# Substitutions in a minibinder against a RimJ/RimL N-acetyltransferase

The target is a protein N-acetyltransferase of the RimJ/RimL family from Actinomycetes.

Target sequence: MSSEAVLRVVEPLRTERLVLRTLTPDDLDDVFAYAGRDDVIRYLPWPKRNRDEVAEHLARRLNTTLAADGDVIVLGIELPPSADDPSGRPRIIGDMTLVLSSVEHRQATIGWVLNPAYESKGYATEAASRVLTLAFDDLGSHRVVAELDPRNTASAALCARLGMRLEAHFVHSEIFKGEWGDLAVYAILDVEWNARNALDG

Starting 79-residue minibinder: MEELRAYILHRLAMIRYFISLNTSDPRAEEIWRKAFEVAKTATLEDLEAARDFIRGNSMGDFVDPEILQKLYDILARGR

Folding the sequences together gives this model.
């Protein structure tokens, strides 16, 4: 069959509590609730967005295909009606990013952001675990990487919960938002992910 | 050299992700594609210079086509 490793994520991905799906313009209010916050973007490599900027961003986020190096998809983390959300309606509580880093070397990179109102409930771990499964089982990745500022201790702890190994810590590797920042690189191999899932079985 | 090349290619993949999130300027994607391709065969000297240039900037700076062009120019010097 084709060795181009094309993955299309047209249908929603499901977990115990969450639905991972392409964001749409109708998700604007939910996305703005976190993307417009200073505390959310503190360690993210883009500026805070006003509502119009979020709307434009959402209009561009329709890609569902990973086919070539550098391709990216973004999946909204939808929480269906639950006790954790008094509105009683489905809500986007964050998003997951999956980057095809190298087709030839079967490398992928993941990223995430979560609405702070939904932290500490295991949602980010649950979503990231599903995306790791997508990367290893469907995209055929050998190695998946997460990059973060180590001052983002919640994200570092998430990498540890996923079984990702800290492979590098670069001190003052860049000037980030007006001050020196560090870069931490976490990674996990397909065989390590598979071994973890076998033990859970 | 292969470890440094892998690092540069990974940085470029992340730059593409930032471009896709932050700009509609078609020049950014075009310059990115050329930089990514040339990095596959860039010399050790040029990879080292590119690493140093990337370290001197925030990842988000490369959304700007002018800054991304400079990174491409460094990677392409030995061609």
């Amino acid at each position: 069959m084709s060795s181009e490793a094309v993955l299309r994520v047209v249908e929603p991905l499901r977990t115990e509590r969450l639905v991972l799906r392409t964001l749409t313009p109708d998700d604007l209010d939910d996305v703005f609730a976190y993307a417009g916050r200073d505390d959310v973007i503190r360690y993210l490599p883009w500026p805070k967005r006003n509502r119009d900027e979020v709307a434009e961003h959402l209009a561009r986020r329709l890609n569902t295909t990973l086919a070539a190096d550098g391709d990216v998809i973004v999946l909204g983390i939808e929480l269906p009606p639950s006790a954790d959300d008094p509105s009683g309606r489905p809500r986007i509580i964050g998003d997951m990013t999956l980057v095809l880093s190298s087709v030839e070397h079967r490398q992928a990179t993941i990223g995430w952001v979560l609405n702070p109102a939904y932290e500490s409930k295991g949602y980010a771990t649950e979503a990231a675990s599903r995306v790791l499964t997508l990367a290893f089982d469907d995209l055929g990745s050998h190695r998946v990487v997460a990059e973060l500022d180590p001052r983002n201790t919640a994200s570092a702890a998430l990498c540890a919960r996923l079984g990702m190994r800290l492979e590098a810590h670069f001190v003052h590797s860049e000037i980030f938002k007006g001050e020196w920042g560090d870069l931490a690189v976490y990674a996990i191999l397909d065989v390590e992910w598979n071994a973890r899932n076998a033990l859970d079985g | 050299m292969e470890e440094l090349r892998a690092y540069i290619l990974h940085r470029l993949a992340m730059i593409r992700y930032f471009i896709s999130l932050n700009t509609s300027d078609p020049r950014a994607e075009e310059i990115w594609r050329k930089a990514f391709e040339v990095a596959k065969t860039a010399t050790l000297e040029d990879l080292e210079a590119a690493r140093d240039f990337i370290r001197g900037n925030s990842m988000g700076d490369f959304v700007d086509p002018e800054i991304l062009q400079k990174l491409y120019d460094i990677l392409a010097r030995g061609r």

All structures and binding outcomes here are computed, not measured.

## Trial 1: H10Y and S58K

With H10Y and S58K, predicted affinity increases greatly over the starting design. In binder helix 1, His10 only grazes the target, whereas Tyr10 rests against target Ser101 and hydrogen-bonds to Glu147, probably thanks to its longer reach. Binder loop position 58 stays at the fringe, near target Ile175. Elsewhere, binder Leu21 loses contact with target Trp46 and Arg49, and its backbone gains a hydrogen bond to Arg61. The tyrosine is the likelier contributor, though neither substitution is tested alone. This variant becomes the template, the best design so far and the basis for comparison.

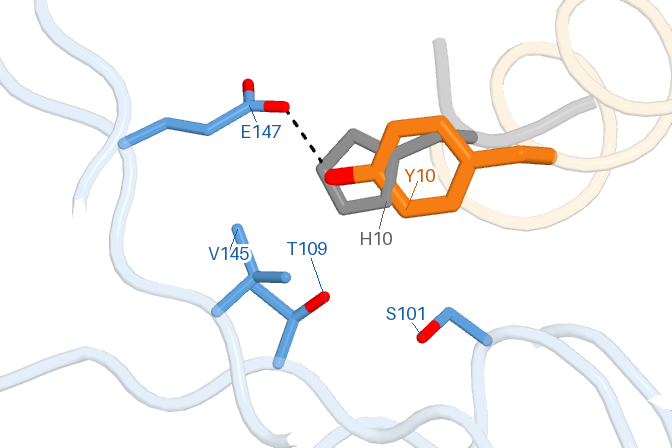
H10Y, with the old side chain in gray, the new one in orange, and target Ser101, Thr109, Val145 and Glu147 in blue. Throughout, dashed lines are the polar contacts of just the one model drawn; the text counts only contacts that most of the models share.

## Trial 2: S24D and G60P

The variant carrying S24D and G60P outperforms the template in silico. In a binder loop, Asp24 turns a marginal contact with target Arg60 into a salt bridge. In helix 4, Pro60 settles against target Pro45, which the glycine hardly reaches. Charge pairing and added nonpolar surface may both help, and both substitutions join the template.

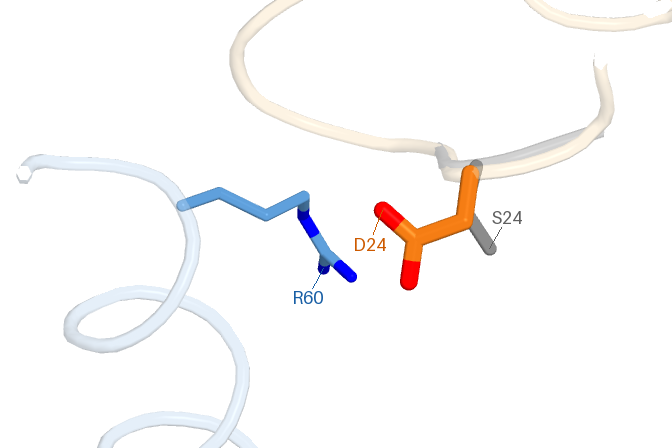
S24D beside target Arg60.

## Trial 3: A13E, R16F, Y17F and L21F

Together, A13E, R16F, Y17F and L21F decrease predicted affinity sharply. The variant cannot be placed reliably, so any explanation rests on the template. There, binder Arg16 forms a salt bridge with target Asp71 and a hydrogen bond to the Asp69 backbone, neither of which a phenylalanine side chain can make. Binder Ala13 lies against target Asp69 and Ser101, where a glutamate might be repelled. Binder position 17 also loses its hydroxyl, and position 21 grows bulkier. The template is kept.

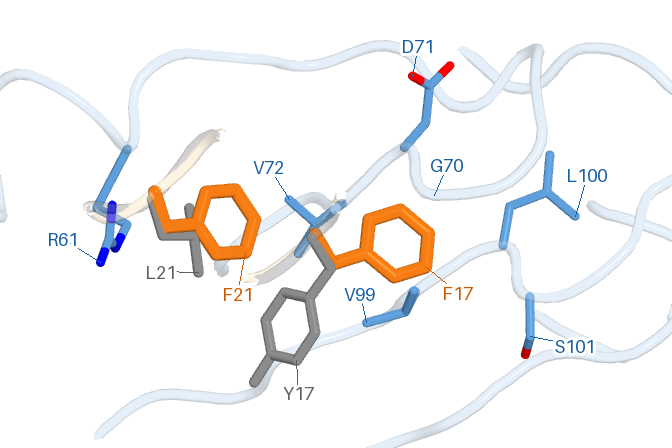
L21F and Y17F laid onto the template's pose, with target residues including Arg61, Val72 and Val99.

## Trial 4: M14I, R16H, Y17F and S20H

Combining M14I, R16H, Y17F and S20H gives a design that underperforms badly in silico and is dropped. Its binding mode is uncertain. In the template, binder Met14 lies against target Thr109, a fit that branched isoleucine may not reproduce. Histidine, shorter and mostly neutral, is probably a poor replacement for binder Arg16 opposite target Asp71.

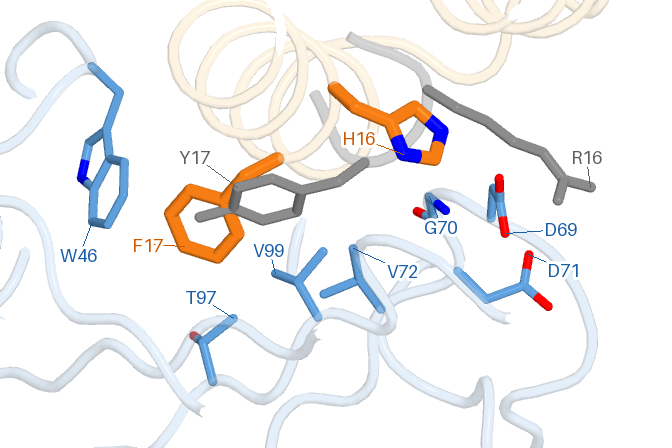
Y17F and R16H near target Asp69, Asp71, Val72, Thr97 and Val99.

## Trial 5: R11E and S20R

After R11E and S20R, predicted affinity decreases steeply, so the template stands. No dependable complex emerges. Binder Arg11 normally pairs with target Glu147, and reversing its charge would set two acids face to face. Binder Ser20 sits just within reach of target Arg60 and Val72, where arginine could add crowding and repulsion.

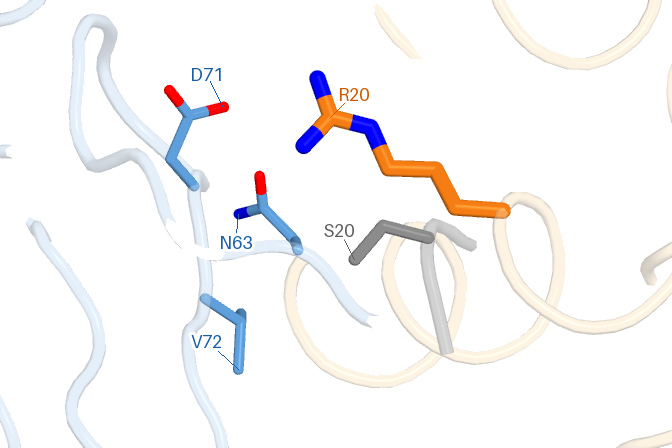
S20R with target Asn63, Asp71 and Val72.

## Trial 6: S20L and L21E

The S20L and L21E pair underperforms the template by a wide margin in silico. Binder position 20 remains peripheral. Binder Leu21 nestles against target Arg61, Val72 and Val74, while Glu21 instead makes a salt bridge with Arg61, a hydrogen bond to His57 and a backbone hydrogen bond to Arg60. These polar contacts may not repay the lost hydrophobic packing and the cost of stripping water from a carboxylate. Neither substitution is retained.

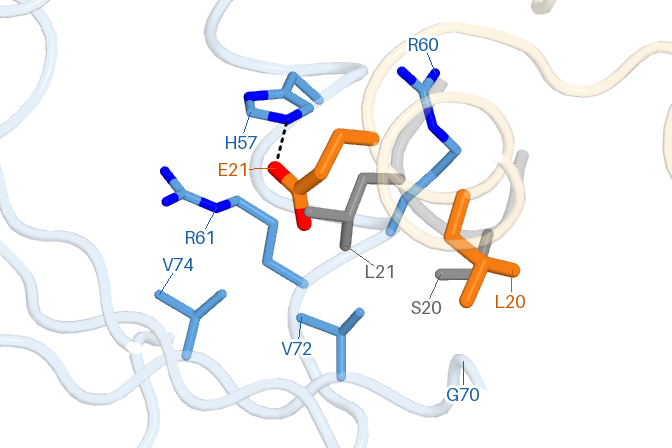
L21E and S20L among target His57, Arg60, Arg61, Val72 and Val74.

## Trial 7: A13N, Y17H, D24Q and P60L

A13N, Y17H, D24Q and P60L bring a large decrease in predicted affinity and are set aside. The model gives no trustworthy placement. In the template, binder Tyr17 covers target Val72, Thr97 and Val99, a largely nonpolar strand surface that may suit the smaller, more polar histidine less well. Neutral Gln24 on the binder would also give up the salt bridge to target Arg60.

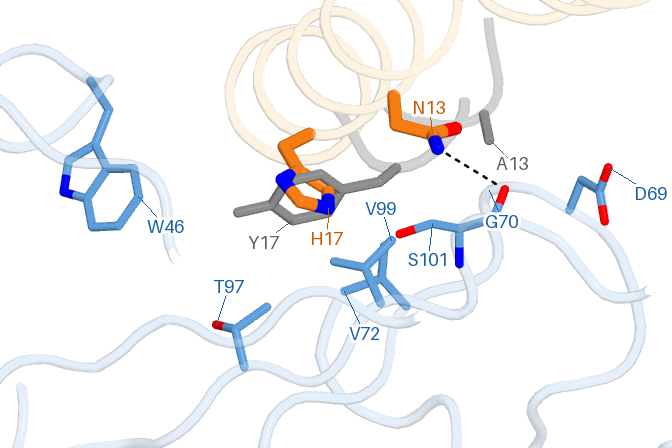
Y17H and A13N with target residues including Asp69, Val72, Thr97, Val99 and Ser101.

## Trial 8: W32F and P60R

With W32F and P60R, the design strongly underperforms in silico, leaving the template unchanged. How it would dock is unresolved. Trp32, in binder helix 2, only skims target Asp69, so any effect there might come through the binder's own fold. At binder position 60, a long charged chain replaces the compact ring that meets target Pro45, possibly spoiling that contact.

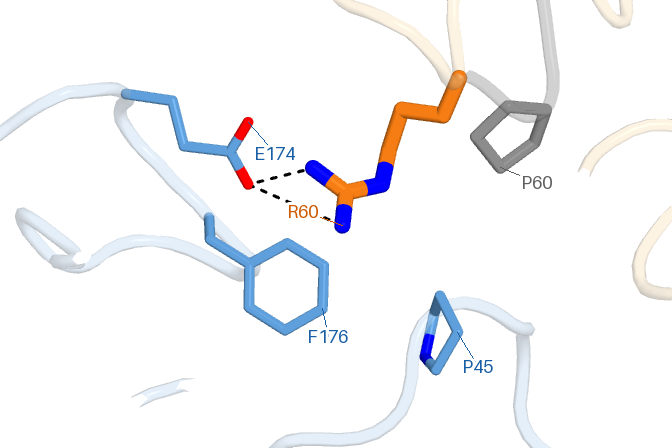
P60R near target Pro45, Glu174 and Phe176.

## Trial 9: A6E, M14D, S20Q and L21I

When A6E, M14D, S20Q and L21I are combined, predicted affinity decreases greatly, and none is kept. The binder's position is too uncertain to read contacts from. Its Asp14 would put a short, charged group where methionine meets target Thr109, and its Ile21 would present a different shape to target Val72 and Val74. Binder Ala6 and Ser20 have little contact to lose.

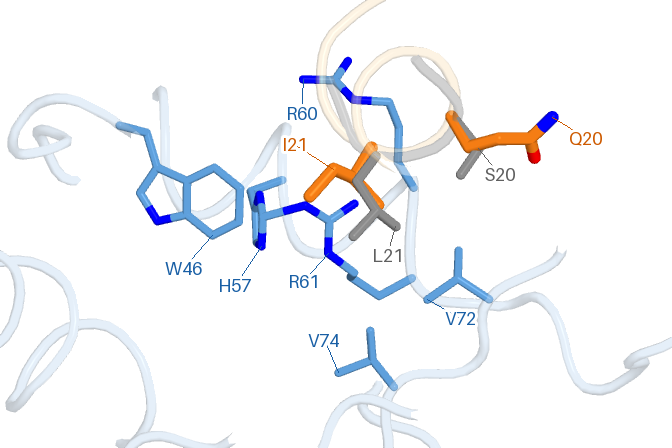
L21I and S20Q overlaid on the template's pose, with target Trp46, His57, Arg60, Arg61, Val72 and Val74.

## Trial 10: A6D, R11P, S20G and L21A

The set A6D, R11P, S20G and L21A underperforms severely in silico and is discarded. No reliable arrangement is predicted. Proline and glycine both tend to destabilize helices, so binder helix 1 itself may suffer. The variant also removes the arginine that pairs with target Glu147 and most of the leucine side chain that covers target Val72 and Val74.

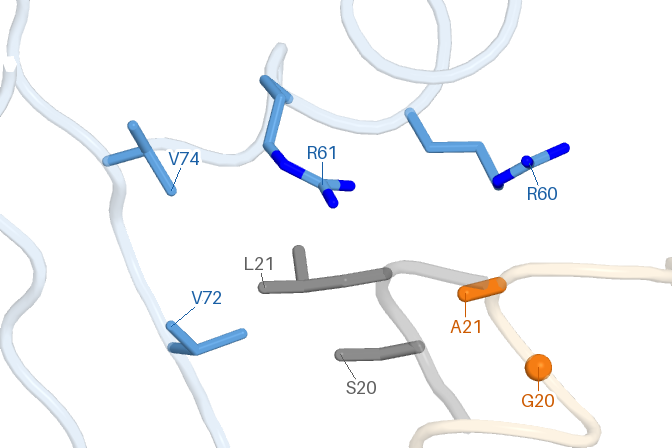
L21A and S20G placed on the template's pose, beside target Arg60, Arg61, Val72 and Val74.

## Trial 11: R16W, L21I, N22Q and P60A

Introducing R16W, L21I, N22Q and P60A decreases predicted affinity by a large amount, and the template carries on. The complex is poorly defined. Tryptophan cannot replace the salt bridge to target Asp71, and the longer glutamine may misalign the hydrogen bond from binder Asn22 to target Arg49. Packing at binder positions 21 and 60 could suffer too.

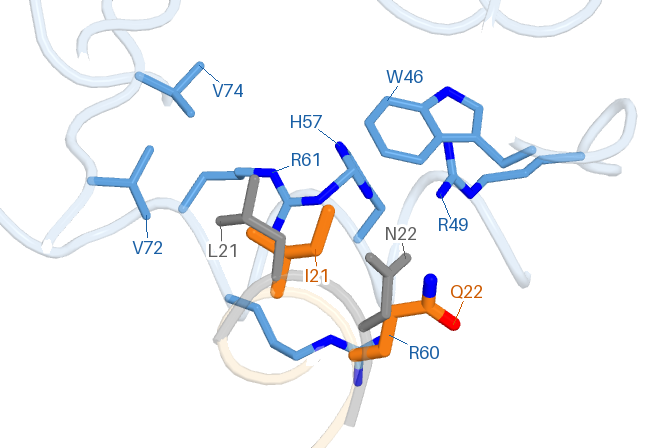
L21I and N22Q superimposed on the template's pose, with target residues including Arg49, Arg61, Val72 and Val74.

## Trial 12: Y17N and D24Y

Y17N with D24Y underperforms the template heavily in silico and goes no further. Although no credible docking is available, both substitutions remove chemistry the template uses: the aromatic ring over target Val72, Thr97 and Val99, and the negative charge facing target Arg60. Either loss could account for the result.

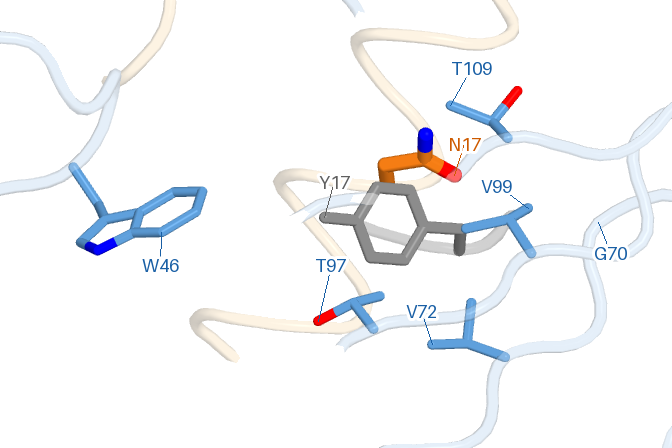
Y17N with target Trp46, Gly70, Val72, Thr97, Val99 and Thr109.

## Trial 13: R11Q and F36L

For R11Q and F36L, the decrease in predicted affinity is large, and the template stays. The binding geometry is unclear. Glutamine lacks the charge to form a salt bridge with target Glu147, and leucine removes the helix 2 ring that leans on target Asp69. Every variant lacking binder Arg11 fares poorly, which suggests that its charge matters, although it is never changed alone.

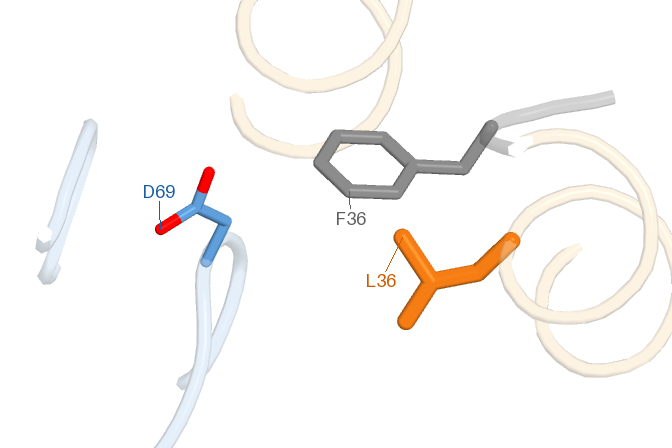
F36L next to target Asp69.

## Trial 14: A6R, Y10R, A13L and Y17F

A design with A6R, Y10R, A13L and Y17F greatly underperforms in silico and is not adopted. Its placement is unreliable. Binder Arg10 could in principle pair with target Glu147, but it lacks the ring that rests on Ser101. Binder Leu13 may be too large for the space alanine fills between target Asp69 and Ser101.

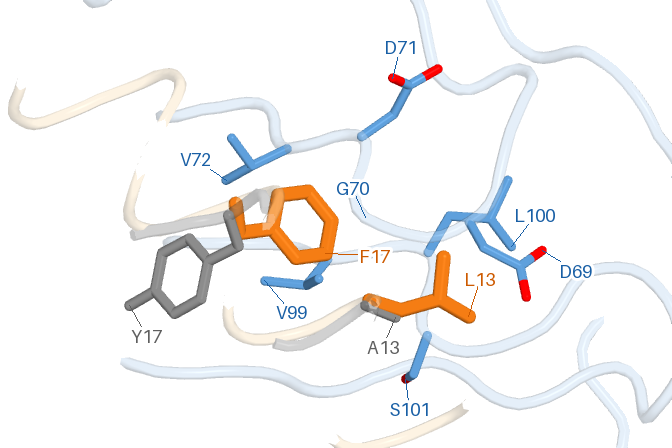
Y17F and A13L mapped onto the template's pose, near target Asp69, Val72, Val99 and Ser101.

## Trial 15: A6N, F36H, R55K and K58S

With A6N, F36H, R55K and K58S, predicted affinity increases. Binder His36 keeps a ring against target Asp69 and adds a hydrogen bond, plausibly a better match for an acidic loop than phenylalanine. Binder Tyr10 now also packs against target Glu147. Binder Asn6, Lys55 and Ser58 only brush target His105, Ser173 and Ile175, respectively. Credit cannot go to any single substitution, but the return to Ser58 suggests that the lysine from trial 1 is dispensable. All four enter the template.

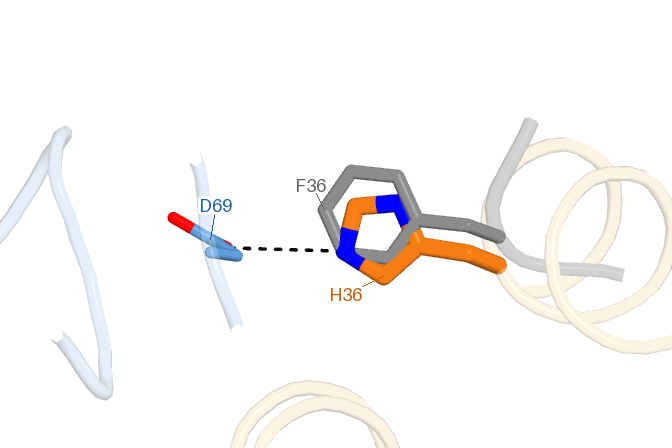
F36H next to target Asp69.

## Trial 16: N6Y, Y10I, Y17F and T23L

The N6Y, Y10I, Y17F and T23L variant underperforms the new template by far in silico and is not kept. The binder shifts on the target. Its Tyr6 gains packing with target His105, its Leu23 with Glu56 and His57, and its Leu21 with Trp46. However, binder Ile10 makes no stable contact, Phe17 no longer covers target Val72, and binder Arg16 loses its bonds to target Asp69 and Asp71. The added contacts apparently cannot make up for these losses along helix 1.

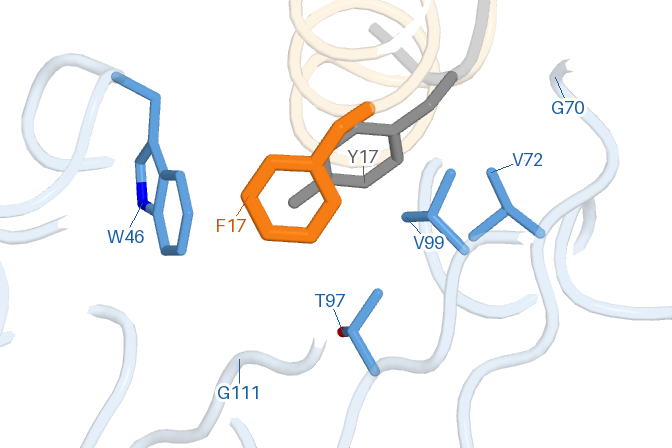
Y17F with target Trp46, Gly70, Val72, Thr97, Val99 and Gly111.

## The design with A6N, H10Y, S24D, F36H, R55K and G60P

The best design overall comes from trial 15. It far outperforms the starting design in silico, and its interface is predicted with confidence.

Final sequence: MEELRNYILYRLAMIRYFISLNTDDPRAEEIWRKAHEVAKTATLEDLEAARDFIKGNSMPDFVDPEILQKLYDILARGR

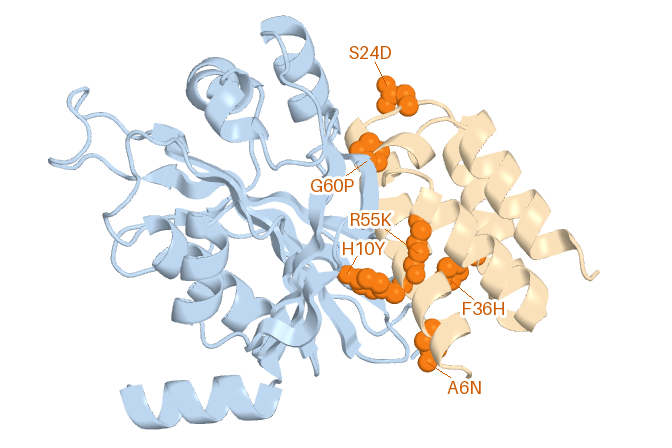
The whole final complex, with the target in pale blue, the binder in pale orange and the side chains that differ from the start as orange spheres.

## What the predictions favor

The predictions favor an interface carried by binder helix 1, though each preference is inferred from grouped substitutions. Its polar anchors are Tyr10 and Arg11, offering a hydrogen bond and a positive charge to target Glu147; Arg16, facing target Asp69 and Asp71; and Asn22, hydrogen-bonding to target Arg49. For packing, the binder uses a small Ala13 by target Ser101, a flexible Met14 on Thr109, an aromatic Tyr17 over Val72, Thr97 and Val99, Phe18 on Pro45, and an aliphatic Leu21 against Val72 and Val74.

Outside that helix, the models favor an acid at binder position 24 for target Arg60, a hydrogen-bonding ring at 36 for target Asp69, and proline at 60 for target Pro45.

They weigh against removing either anchoring arginine, placing charges at binder positions 13, 14 or 21, and putting proline or glycine within helix 1. Even the conservative Y17F appears only in much poorer variants, as does every replacement of binder Ser20, so keeping both residues is the safer choice.